Antibody variants against a bacterial 6-carboxy-5,6,7,8-tetrahydropterin synthase

This antibody Fv covers a patch of helices and loops on bacterial 6-carboxy-5,6,7,8-tetrahydropterin synthase, where nonpolar side chains lie among charged ones. Nothing here comes from an assay: structures and effects on binding are all model predictions.

Target: MYYVKKRLEISASHQLHLSYESKCENLHGHNWIITVYCRAKDLNRDGMVIDFSVIKNVIKEKFDHKNLNDILPFNPTAENMARWICEQIPRCYKVEVQESENNTACYEED

Starting design: VH: QVQLVQSGAEVKKPGASVKVSCKAFGYTFIDKYMHWVRQAPGQGLEWVGWINPLKGRTNYAQKFQGRVTMTRDTSISTAYMELSRLRSDDTAVYYCARYIPGEGLTIIWGQGTMVTVSS VL: DIQMTQSPSSVSASVGDRVTIACRASESIGVVLNWYQQRPGKAPQLLIYAASKLQSGVPSRFSGSGSGTDFTLTINSLQPEDFATYYCQQIDLDSWTFGGGTKLEIK

The two are predicted to dock like this:
């Protein structure tokens, strides 16, 4: 099994709607650190699991410099973003989304 | 222009299966989930499930577990929904629907496929 | 599973009237709610997304409001083309859930 990962940073704003009061209920911006993990048993014709530029283009094109509430049909929590991103990238099995220095969410599929 | 075009109407007998197709035009097929929704005559909208065209992963409403299979062919930008062991209460219009790439929360719908189950 | 309860199930109104349709979620869904119009024999068409945001090309006489569990679609000054069935829809990553619908009929 071959494994690759790509870490990248985007700038995006979001507003959460929670069942309780929180400062996250206000529109605010983050620098999001997204780490994408891909795997394959067999490499493609060019000897790669996936071209790293595919990962970059998917994430940058959809999220960078965006208000996530305007482009995502769900509460843009780090958990929901991690799963959504994982579903958008070929051969991806795991995504980590860091919304702050100490707060990271992870989605991993089997 | 972004468009979803579905296969034509089907008439089936109880116990048979039906496979409805939904072809995507004017955008990249694999970017978003394809959802399926049905509507029995005179009734409301009922979500059947989704397929991720990129990964082939599916999620079905509990009511349809074991009877529905969603597939896709990415080379022709087409999603499929197959419903087996048909009964008369499966008579409905079946829609495909999805988000438009780059359009935020915009959802487009196919024209619908009437499936009639009668003896 | 989240249940979406829509009321009334039908309403009769005249051209020029103001109509309000309600949708209630069984638990808080924030603002992740859409409104659709469906004319007979046609696919549903999106009117409002994110509870209150007007879809491109939808007349300004349509408006949405609410958050949490209680949501409202308002149609100001009904037009002949507004006589249709209206649905609310909750969306999450795993599923879609529709309200039972409200049929708006001409009086």
């Amino acid at each position: 099994m071959y494994y690759v990962k790509k870490r990248l940073e985007i700038s995006a704003s979001h507003q959460l709607h929670l069942s309780y009061e929180s400062k996250c209920e206000n529109l605010h911006g983050h620098n999001w650190i997204i780490t994408v993990y891909c795997r394959a048993k067999d490499l493609n014709r060019d000897g790669m699991v996936i071209d790293f530029s595919v990962i970059k283009n998917v994430i940058k094109e959809k999220f960078d410099h965006k208000n996530l509430n305007d482009i995502l049909p769900f509460n843009p929590t780090a958990e929901n973003m991690a799963r959504w991103i994982c579903e958008q990238i070929p051969r991806c099995y795991k995504v980590e989304v860091q919304e702050s220095e100490n707060n990271t969410a992870c989605y991993e599929e089997d | 222009q972004v468009q979803l075009v579905q296969s034509g109407a089907e008439v089936k007998k109880p116990g048979a299966s039906v496979k409805v197709s939904c072809k995507a035009f004017g955008y990249t097929f694999i970017d978003k989930y394809m959802h399926w929704v049905r509507q029995a005559p005179g009734q409301g909208l009922e979500w059947v499930g989704w397929i991720n065209p990129l990964k082939g992963r599916t999620n079905y409403a509990q009511k349809f577990q074991g009877r529905v299979t969603m597939t896709r062919d990415t080379s022709i930008s087409t999603a499929y929904m197959e419903l087996s062991r048909l009964r008369s209460d499966d008579t409905a219009v079946y829609y495909c629907a999805r988000y438009i790439p780059g359009e935020g929360l915009t959802i487009i719908w196919g024209q619908g496929t009437m499936v009639t189950v009668s003896s | 599973d989240i249940q979406m309860t829509q009321s009334p199930s039908s309403v009769s109104a005249s051209v020029g009237d103001r109509v309000t349709i309600a949708c209630r979620a069984s638990e808080s869904i924030g603002v992740v709610l859409n409104w659709y119009q469906q004319r007979p024999g046609k696919a549903p068409q999106l009117l409002i997304y994110a509870a209150s945001k007007l879809q491109s090309g939808v007349p300004s006489r349509f408006s949405g409001s609410g958050s949490g569990t209680d949501f409202t679609l308002t149609i100001n000054s009904l037009q002949p083309e507004d006589f249709a069935t209206y649905y609310c829809q909750q969306i999450d990553l795993d599923s879609w859930t529709f309200g039972g619908g409200t049929k708006l009929e001409i009086k």

Numbering is sequential along each chain. Antibody residues are marked heavy-chain or light-chain, singly or in groups; all others are the target's.

1. What happens with heavy-chain N52->G, R57->K and Y99->I, plus light-chain D94->L? The original residues respectively hydrogen-bond to E87, form a salt bridge with E87, contact P73 and pair with R83. Result: Predicted affinity falls sharply, and the starting design remains the running best. No reliable pose emerges, though losing polar links to E87 and R83 is a plausible cause.

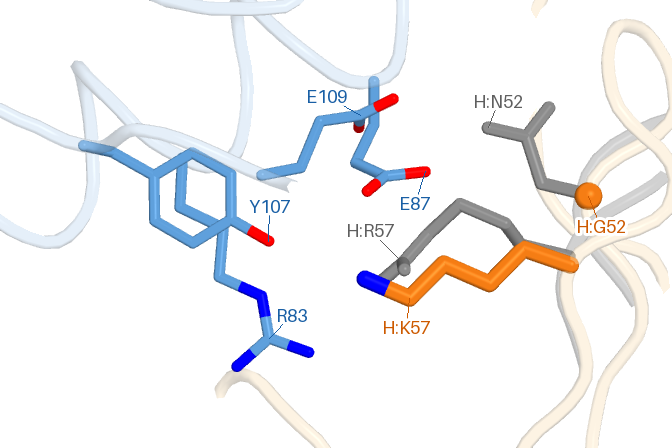
Heavy-chain R57->K and N52->G, overlaid on the earlier pose near R83, E87 and E109, with old side chains gray, new ones orange and target residues blue. In every panel, a dashed line is a polar contact in that particular model; the text goes by what most predictions agree on, which may be fewer bonds.

2. How do heavy-chain F29->S, Y99->V and P101->I fare with light-chain V31->T? The tyrosine rests on P73 and the light-chain valine on H17; the other two have no lasting contact. Result: The variant is predicted to bind better and becomes the running best. In CDR-H3, the isoleucine meets I71, P73 and W84 while its backbone hydrogen-bonds to K62, and the new valine keeps P73. The threonine only grazes H17 and N69, and heavy-chain I30 gains V58 and K62. Added nonpolar contact probably helps, but no substitution is isolated.

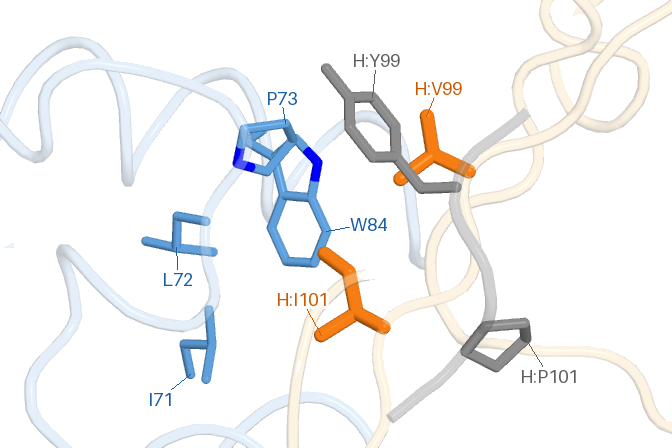
Heavy-chain P101->I and Y99->V beside I71, L72, P73 and W84.

3. What follows from heavy-chain Y33->V with light-chain A50->P and D92->N? The tyrosine lies against E87 and hydrogen-bonds to it, the alanine brushes N69, and the aspartate skims P73 and F74. Result: Predicted affinity rises, and all three are carried forward. The valine gives up E87, but the CDR-L2 proline meets D70. Heavy-chain L105 gains contact with I71 and L72, and light-chain V32 with N75, suggesting a closer fit along this stretch.

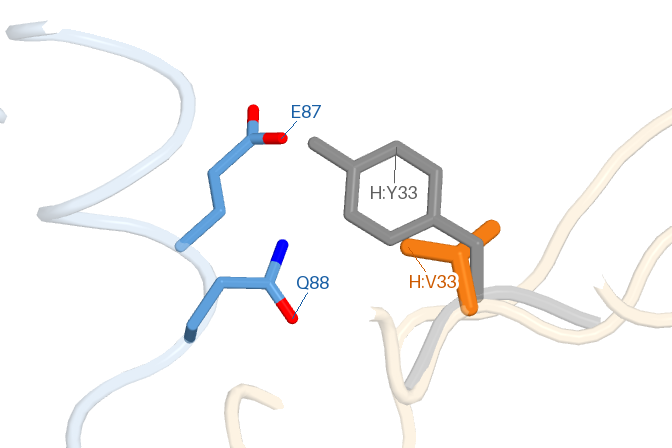
Heavy-chain Y33->V near E87 and Q88.

4. What about heavy-chain W50->Y and N52->H with light-chain Y49->S and L93->Y? The tryptophan grazes R83, while the asparagine and tyrosine hydrogen-bond to the backbones of E87 and L72. The CDR-L3 leucine nestles among F74, N80, R83 and W84. Result: The set is expected to reduce affinity greatly and is dropped. The pose is uncertain; disruption of those backbone bonds may contribute.

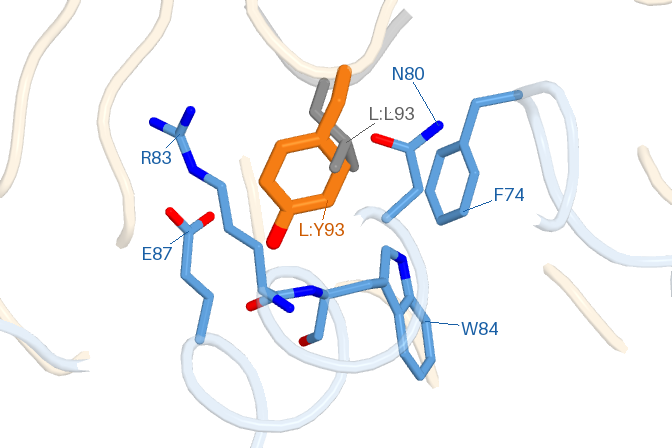
Light-chain L93->Y among F74, N80, R83, W84 and E87.

5. How does light-chain L93->Y fare alongside light-chain S28->R and heavy-chain I101->D? The leucine sits between F74 and W84, the serine has no steady partner, and the isoleucine touches I71 and W84. Result: Predicted affinity falls, so the running best stands. The tyrosine hydrogen-bonds to E87 and the W84 backbone, the arginine pairs with E25, and the aspartate with K62. However, heavy-chain L105 loses P73, and light-chain V32 loses F74 and N75. The new polar links apparently cannot repay the lost packing.

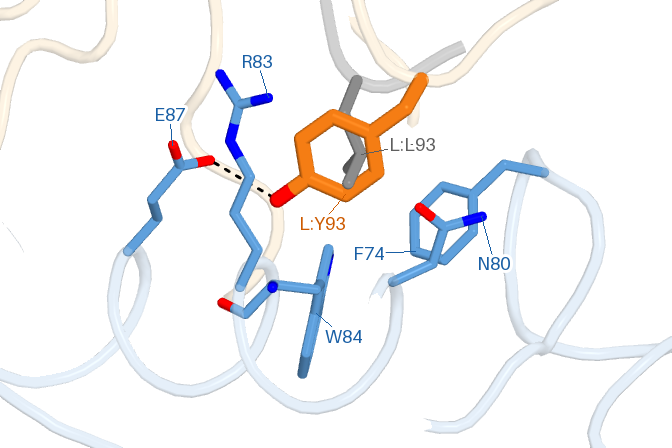
Light-chain L93->Y with F74, N80, R83, W84 and E87.

6. What does light-chain P50->H do alone? The proline lies against D70. Result: The variant is predicted to bind worse and is set aside. Histidine hydrogen-bonds to the N69 and L72 backbones, but light-chain Y49 loses its own bond to L72, and heavy-chain L105 leaves I71 and L72. The larger ring seems to gain contacts at its neighbors' expense.

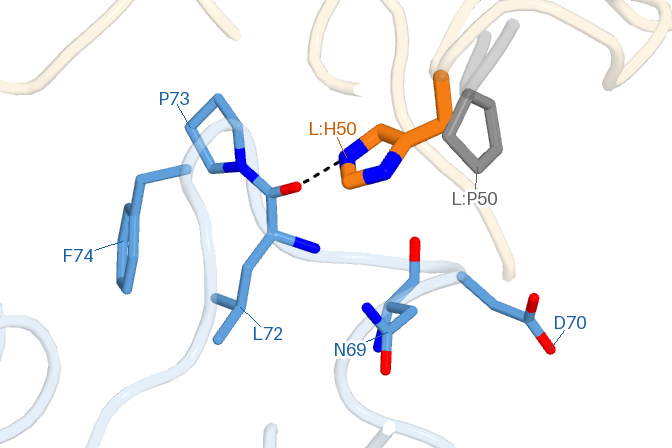
Light-chain P50->H beside N69, D70 and L72.

7. What comes of heavy-chain I101->A and G104->S with light-chain Y49->K and L93->G? The isoleucine and leucine both touch W84, the glycine skims D70 and I71, and the tyrosine bonds to L72. Result: Predicted affinity falls steeply, and none is kept. There is no dependable pose, but trimming two nonpolar side chains probably uncovers the surface around W84.

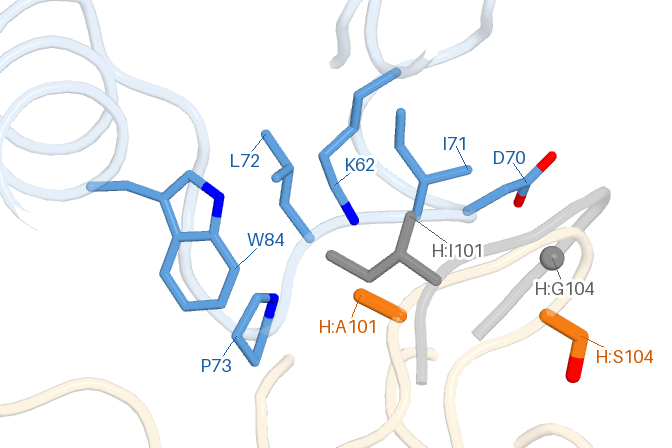
Heavy-chain I101->A and G104->S near K62, D70, I71 and W84.

8. What if heavy-chain W50->N and N52->R join light-chain P50->Y and K53->N? The heavy-chain pair brush R83 and bond to E87; both light-chain residues contact D70, the lysine through a salt bridge. Result: This design is predicted to bind far worse and is discarded. Its placement is unclear. Lost charge pairing may matter, and tyrosine, like histidine, may be too bulky for the proline's place.

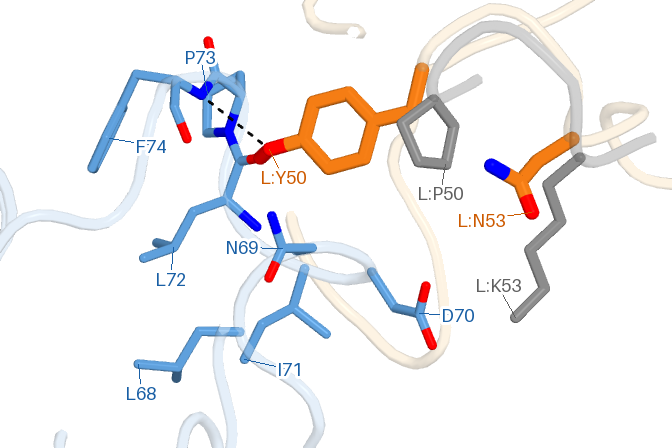
Light-chain P50->Y and K53->N near N69, D70 and L72.

9. How do heavy-chain G102->E and light-chain G30->H and N92->V affect binding? The old residues only graze I71, H17 and P73, respectively. Result: They are expected to reduce affinity sharply, leaving the running best unchanged. No trustworthy pose is available, and such light contacts do not explain the loss. The glycines may permit loop shapes that other residues resist.

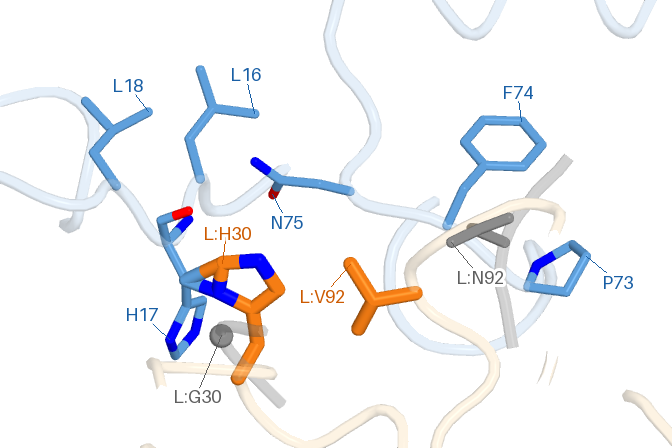
Light-chain G30->H and N92->V near H17, P73 and F74.

10. What is the effect of heavy-chain K55->E, V99->M and L105->I? The CDR-H2 lysine pairs with E109 and hydrogen-bonds to the C86, I89 and C92 backbones. The valine touches P73, and the leucine spans I71 to P73. Result: Predicted affinity falls greatly, and the set is dropped. The pose is unresolved, but glutamate would likely repel E109 and cannot donate the lysine's hydrogen bonds.

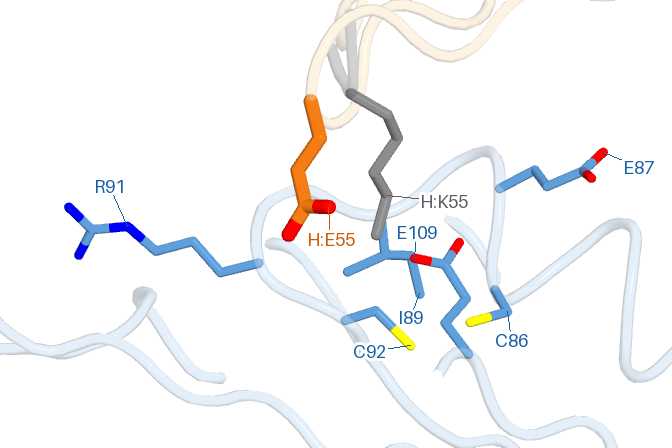
Heavy-chain K55->E with C86, I89, C92 and E109.

11. What about heavy-chain I30->Y and D31->M with light-chain T31->Q and K53->N? In CDR-H1, the isoleucine touches V58, K62 and W84, and the aspartate W84. The threonine brushes H17, and the lysine pairs with D70. Result: The variant is predicted to bind worse and is not kept. Glutamine rests on H17, but tyrosine retains only V58, methionine has no steady partner, and asparagine offers D70 an uncharged hydrogen bond. Losing the W84 contacts and the salt bridge could each contribute.

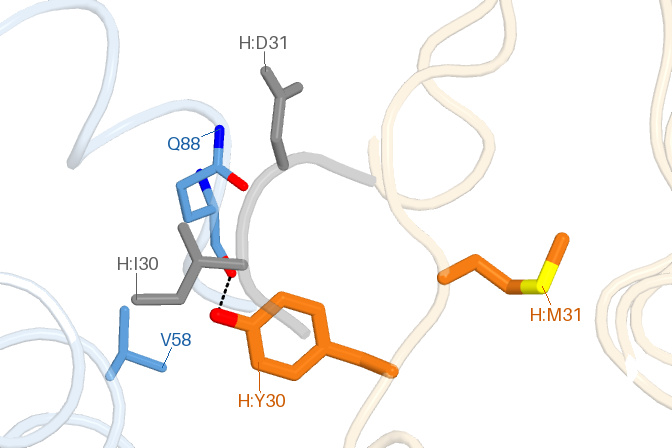
Heavy-chain I30->Y and D31->M near V58 and Q88, with the old binder overlaid on the new pose.

12. What does heavy-chain P53->V do alone? This CDR-H2 proline has no lasting target contact. Result: The substitution is expected to enhance affinity and joins the running best. Valine also stays off the target, while heavy-chain K32 gains contact with Q88 and heavy-chain K55 stops resting on E87. The benefit looks indirect, perhaps through a less constrained loop.

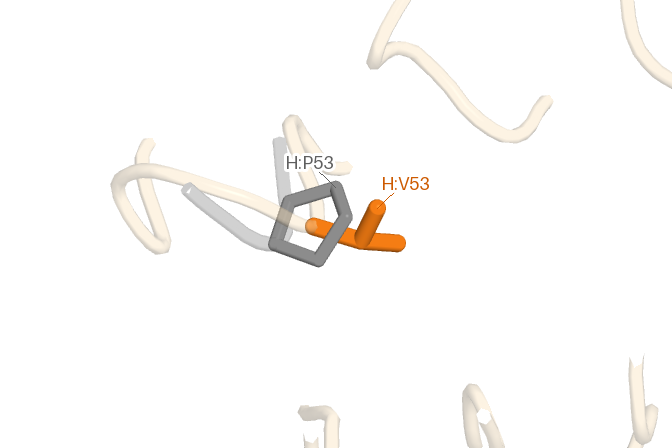
Heavy-chain P53->V, with no target residue close enough to draw.

13. How do heavy-chain I30->Y and D31->V fare with light-chain Y49->I and D94->E? The originals respectively touch K62, hydrogen-bond to W84, bond to the L72 backbone and pair with R83. Result: Predicted affinity falls sharply, so the running best holds. The K62 contact and R83 salt bridge survive, but both hydrogen bonds vanish, as does the one from the light-chain L93 backbone to R83. Nonpolar replacements for hydrogen-bonding side chains are a likely cost.

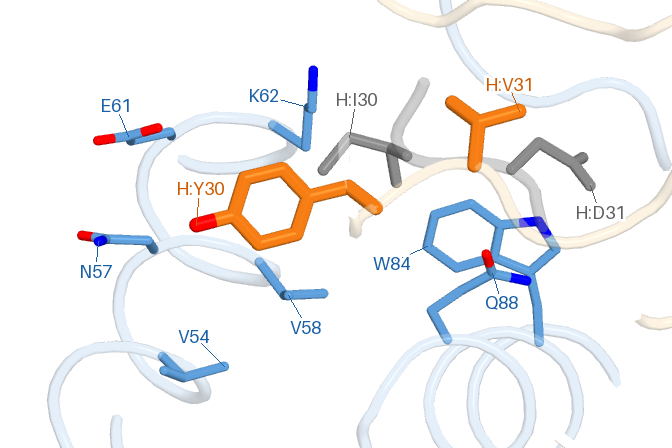
Heavy-chain I30->Y and D31->V near V58, K62, W84 and Q88.

14. What happens with light-chain L93->D alone? The leucine contacts F74, N80, R83 and W84, and its backbone bonds to R83. Result: The variant is predicted to bind worse, and leucine stays. Aspartate holds none of these contacts, light-chain D94 loses its R83 salt bridge, and heavy-chain V99 leaves P73. Despite the nearby arginine, this site appears to prefer nonpolar bulk.

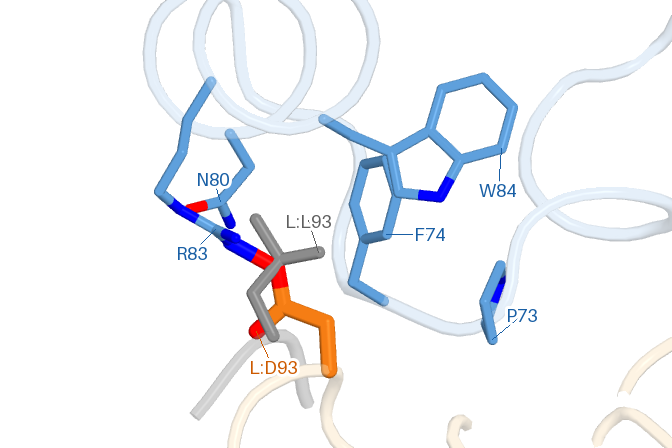
Light-chain L93->D among F74, N80, R83 and W84.

15. What does heavy-chain G104->N change? The CDR-H3 glycine skims D70 and I71. Result: Predicted affinity is about the same, and the running best keeps glycine. Asparagine touches the same residues just as lightly, suggesting room but little to gain. A new hydrogen bond from heavy-chain D31 to Q88 brings no evident benefit.

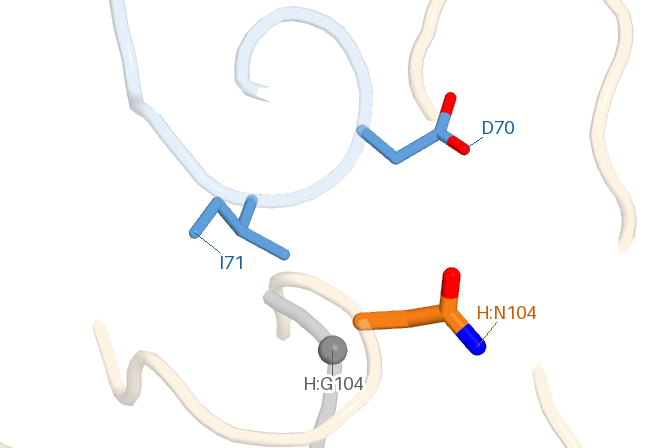
Heavy-chain G104->N beside D70 and I71.

16. What follows from heavy-chain D31->S and G104->H with light-chain I91->Y and L93->E? The aspartate bonds to W84, the glycine brushes D70 and I71, the isoleucine rests on P73, and the leucine lies between F74 and W84. Result: The set is expected to reduce affinity greatly and is dropped. Tyrosine keeps P73, but serine merely grazes W84 and Q88, histidine and glutamate find no steady partners, and light-chain Y49 loses L72. As in trial 14, replacing leucine with an acid probably contributes.

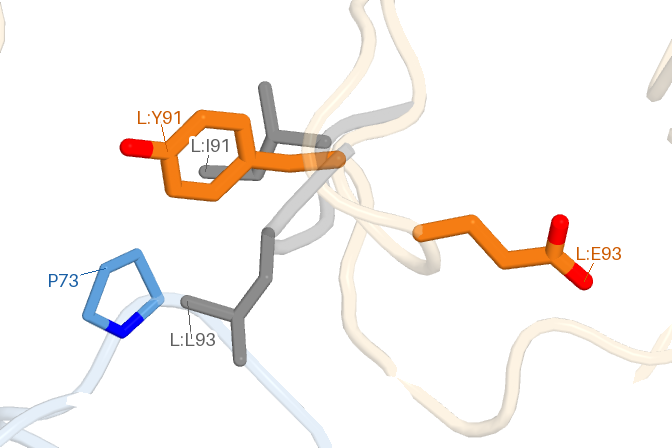
Light-chain L93->E and I91->Y near P73, with the old binder overlaid on the new pose.

The overall best is the design from trial 12, predicted to bind far better than the start, with a confidently modelled interface. It carries heavy-chain F29->S, Y33->V, P53->V, Y99->V and P101->I, and light-chain V31->T, A50->P and D92->N.

Final design: VH: QVQLVQSGAEVKKPGASVKVSCKAFGYTSIDKVMHWVRQAPGQGLEWVGWINVLKGRTNYAQKFQGRVTMTRDTSISTAYMELSRLRSDDTAVYYCARVIIGEGLTIIWGQGTMVTVSS VL: DIQMTQSPSSVSASVGDRVTIACRASESIGTVLNWYQQRPGKAPQLLIYPASKLQSGVPSRFSGSGSGTDFTLTINSLQPEDFATYYCQQINLDSWTFGGGTKLEIK

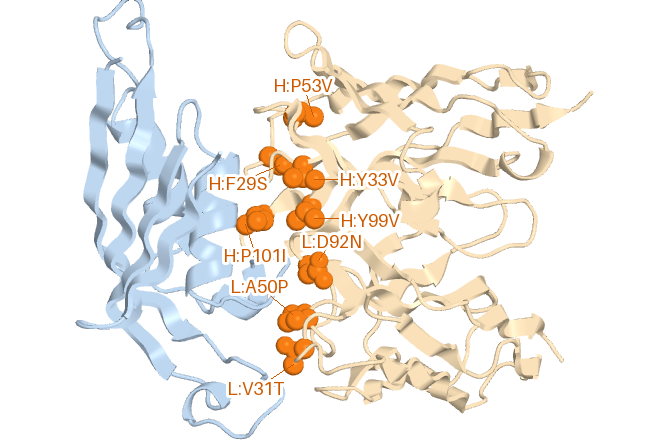
The final complex, with the target pale blue, the binder pale orange and side chains that differ from the start as orange spheres.

What does this target want from a binder? The predictions favor aliphatic side chains over I71 to F74 and W84: heavy-chain V99, I101 and L105, and light-chain V32, I91 and L93. Around them, they favor complementary charges, with heavy-chain K55 at E109, heavy-chain R57 at E87, light-chain K53 at D70 and light-chain D94 at R83. Hydrogen bonds from heavy-chain D31 and N52 and light-chain Y49 complete the rim.

Single substitutions give the clearest evidence, favoring leucine over aspartate at light-chain 93, proline over histidine at light-chain 50, and valine over proline at heavy-chain 53. Grouped substitutions argue, less specifically, against putting acids on the nonpolar patch, shrinking the side chains that cover it, or removing the rim's salt bridges and hydrogen bonds.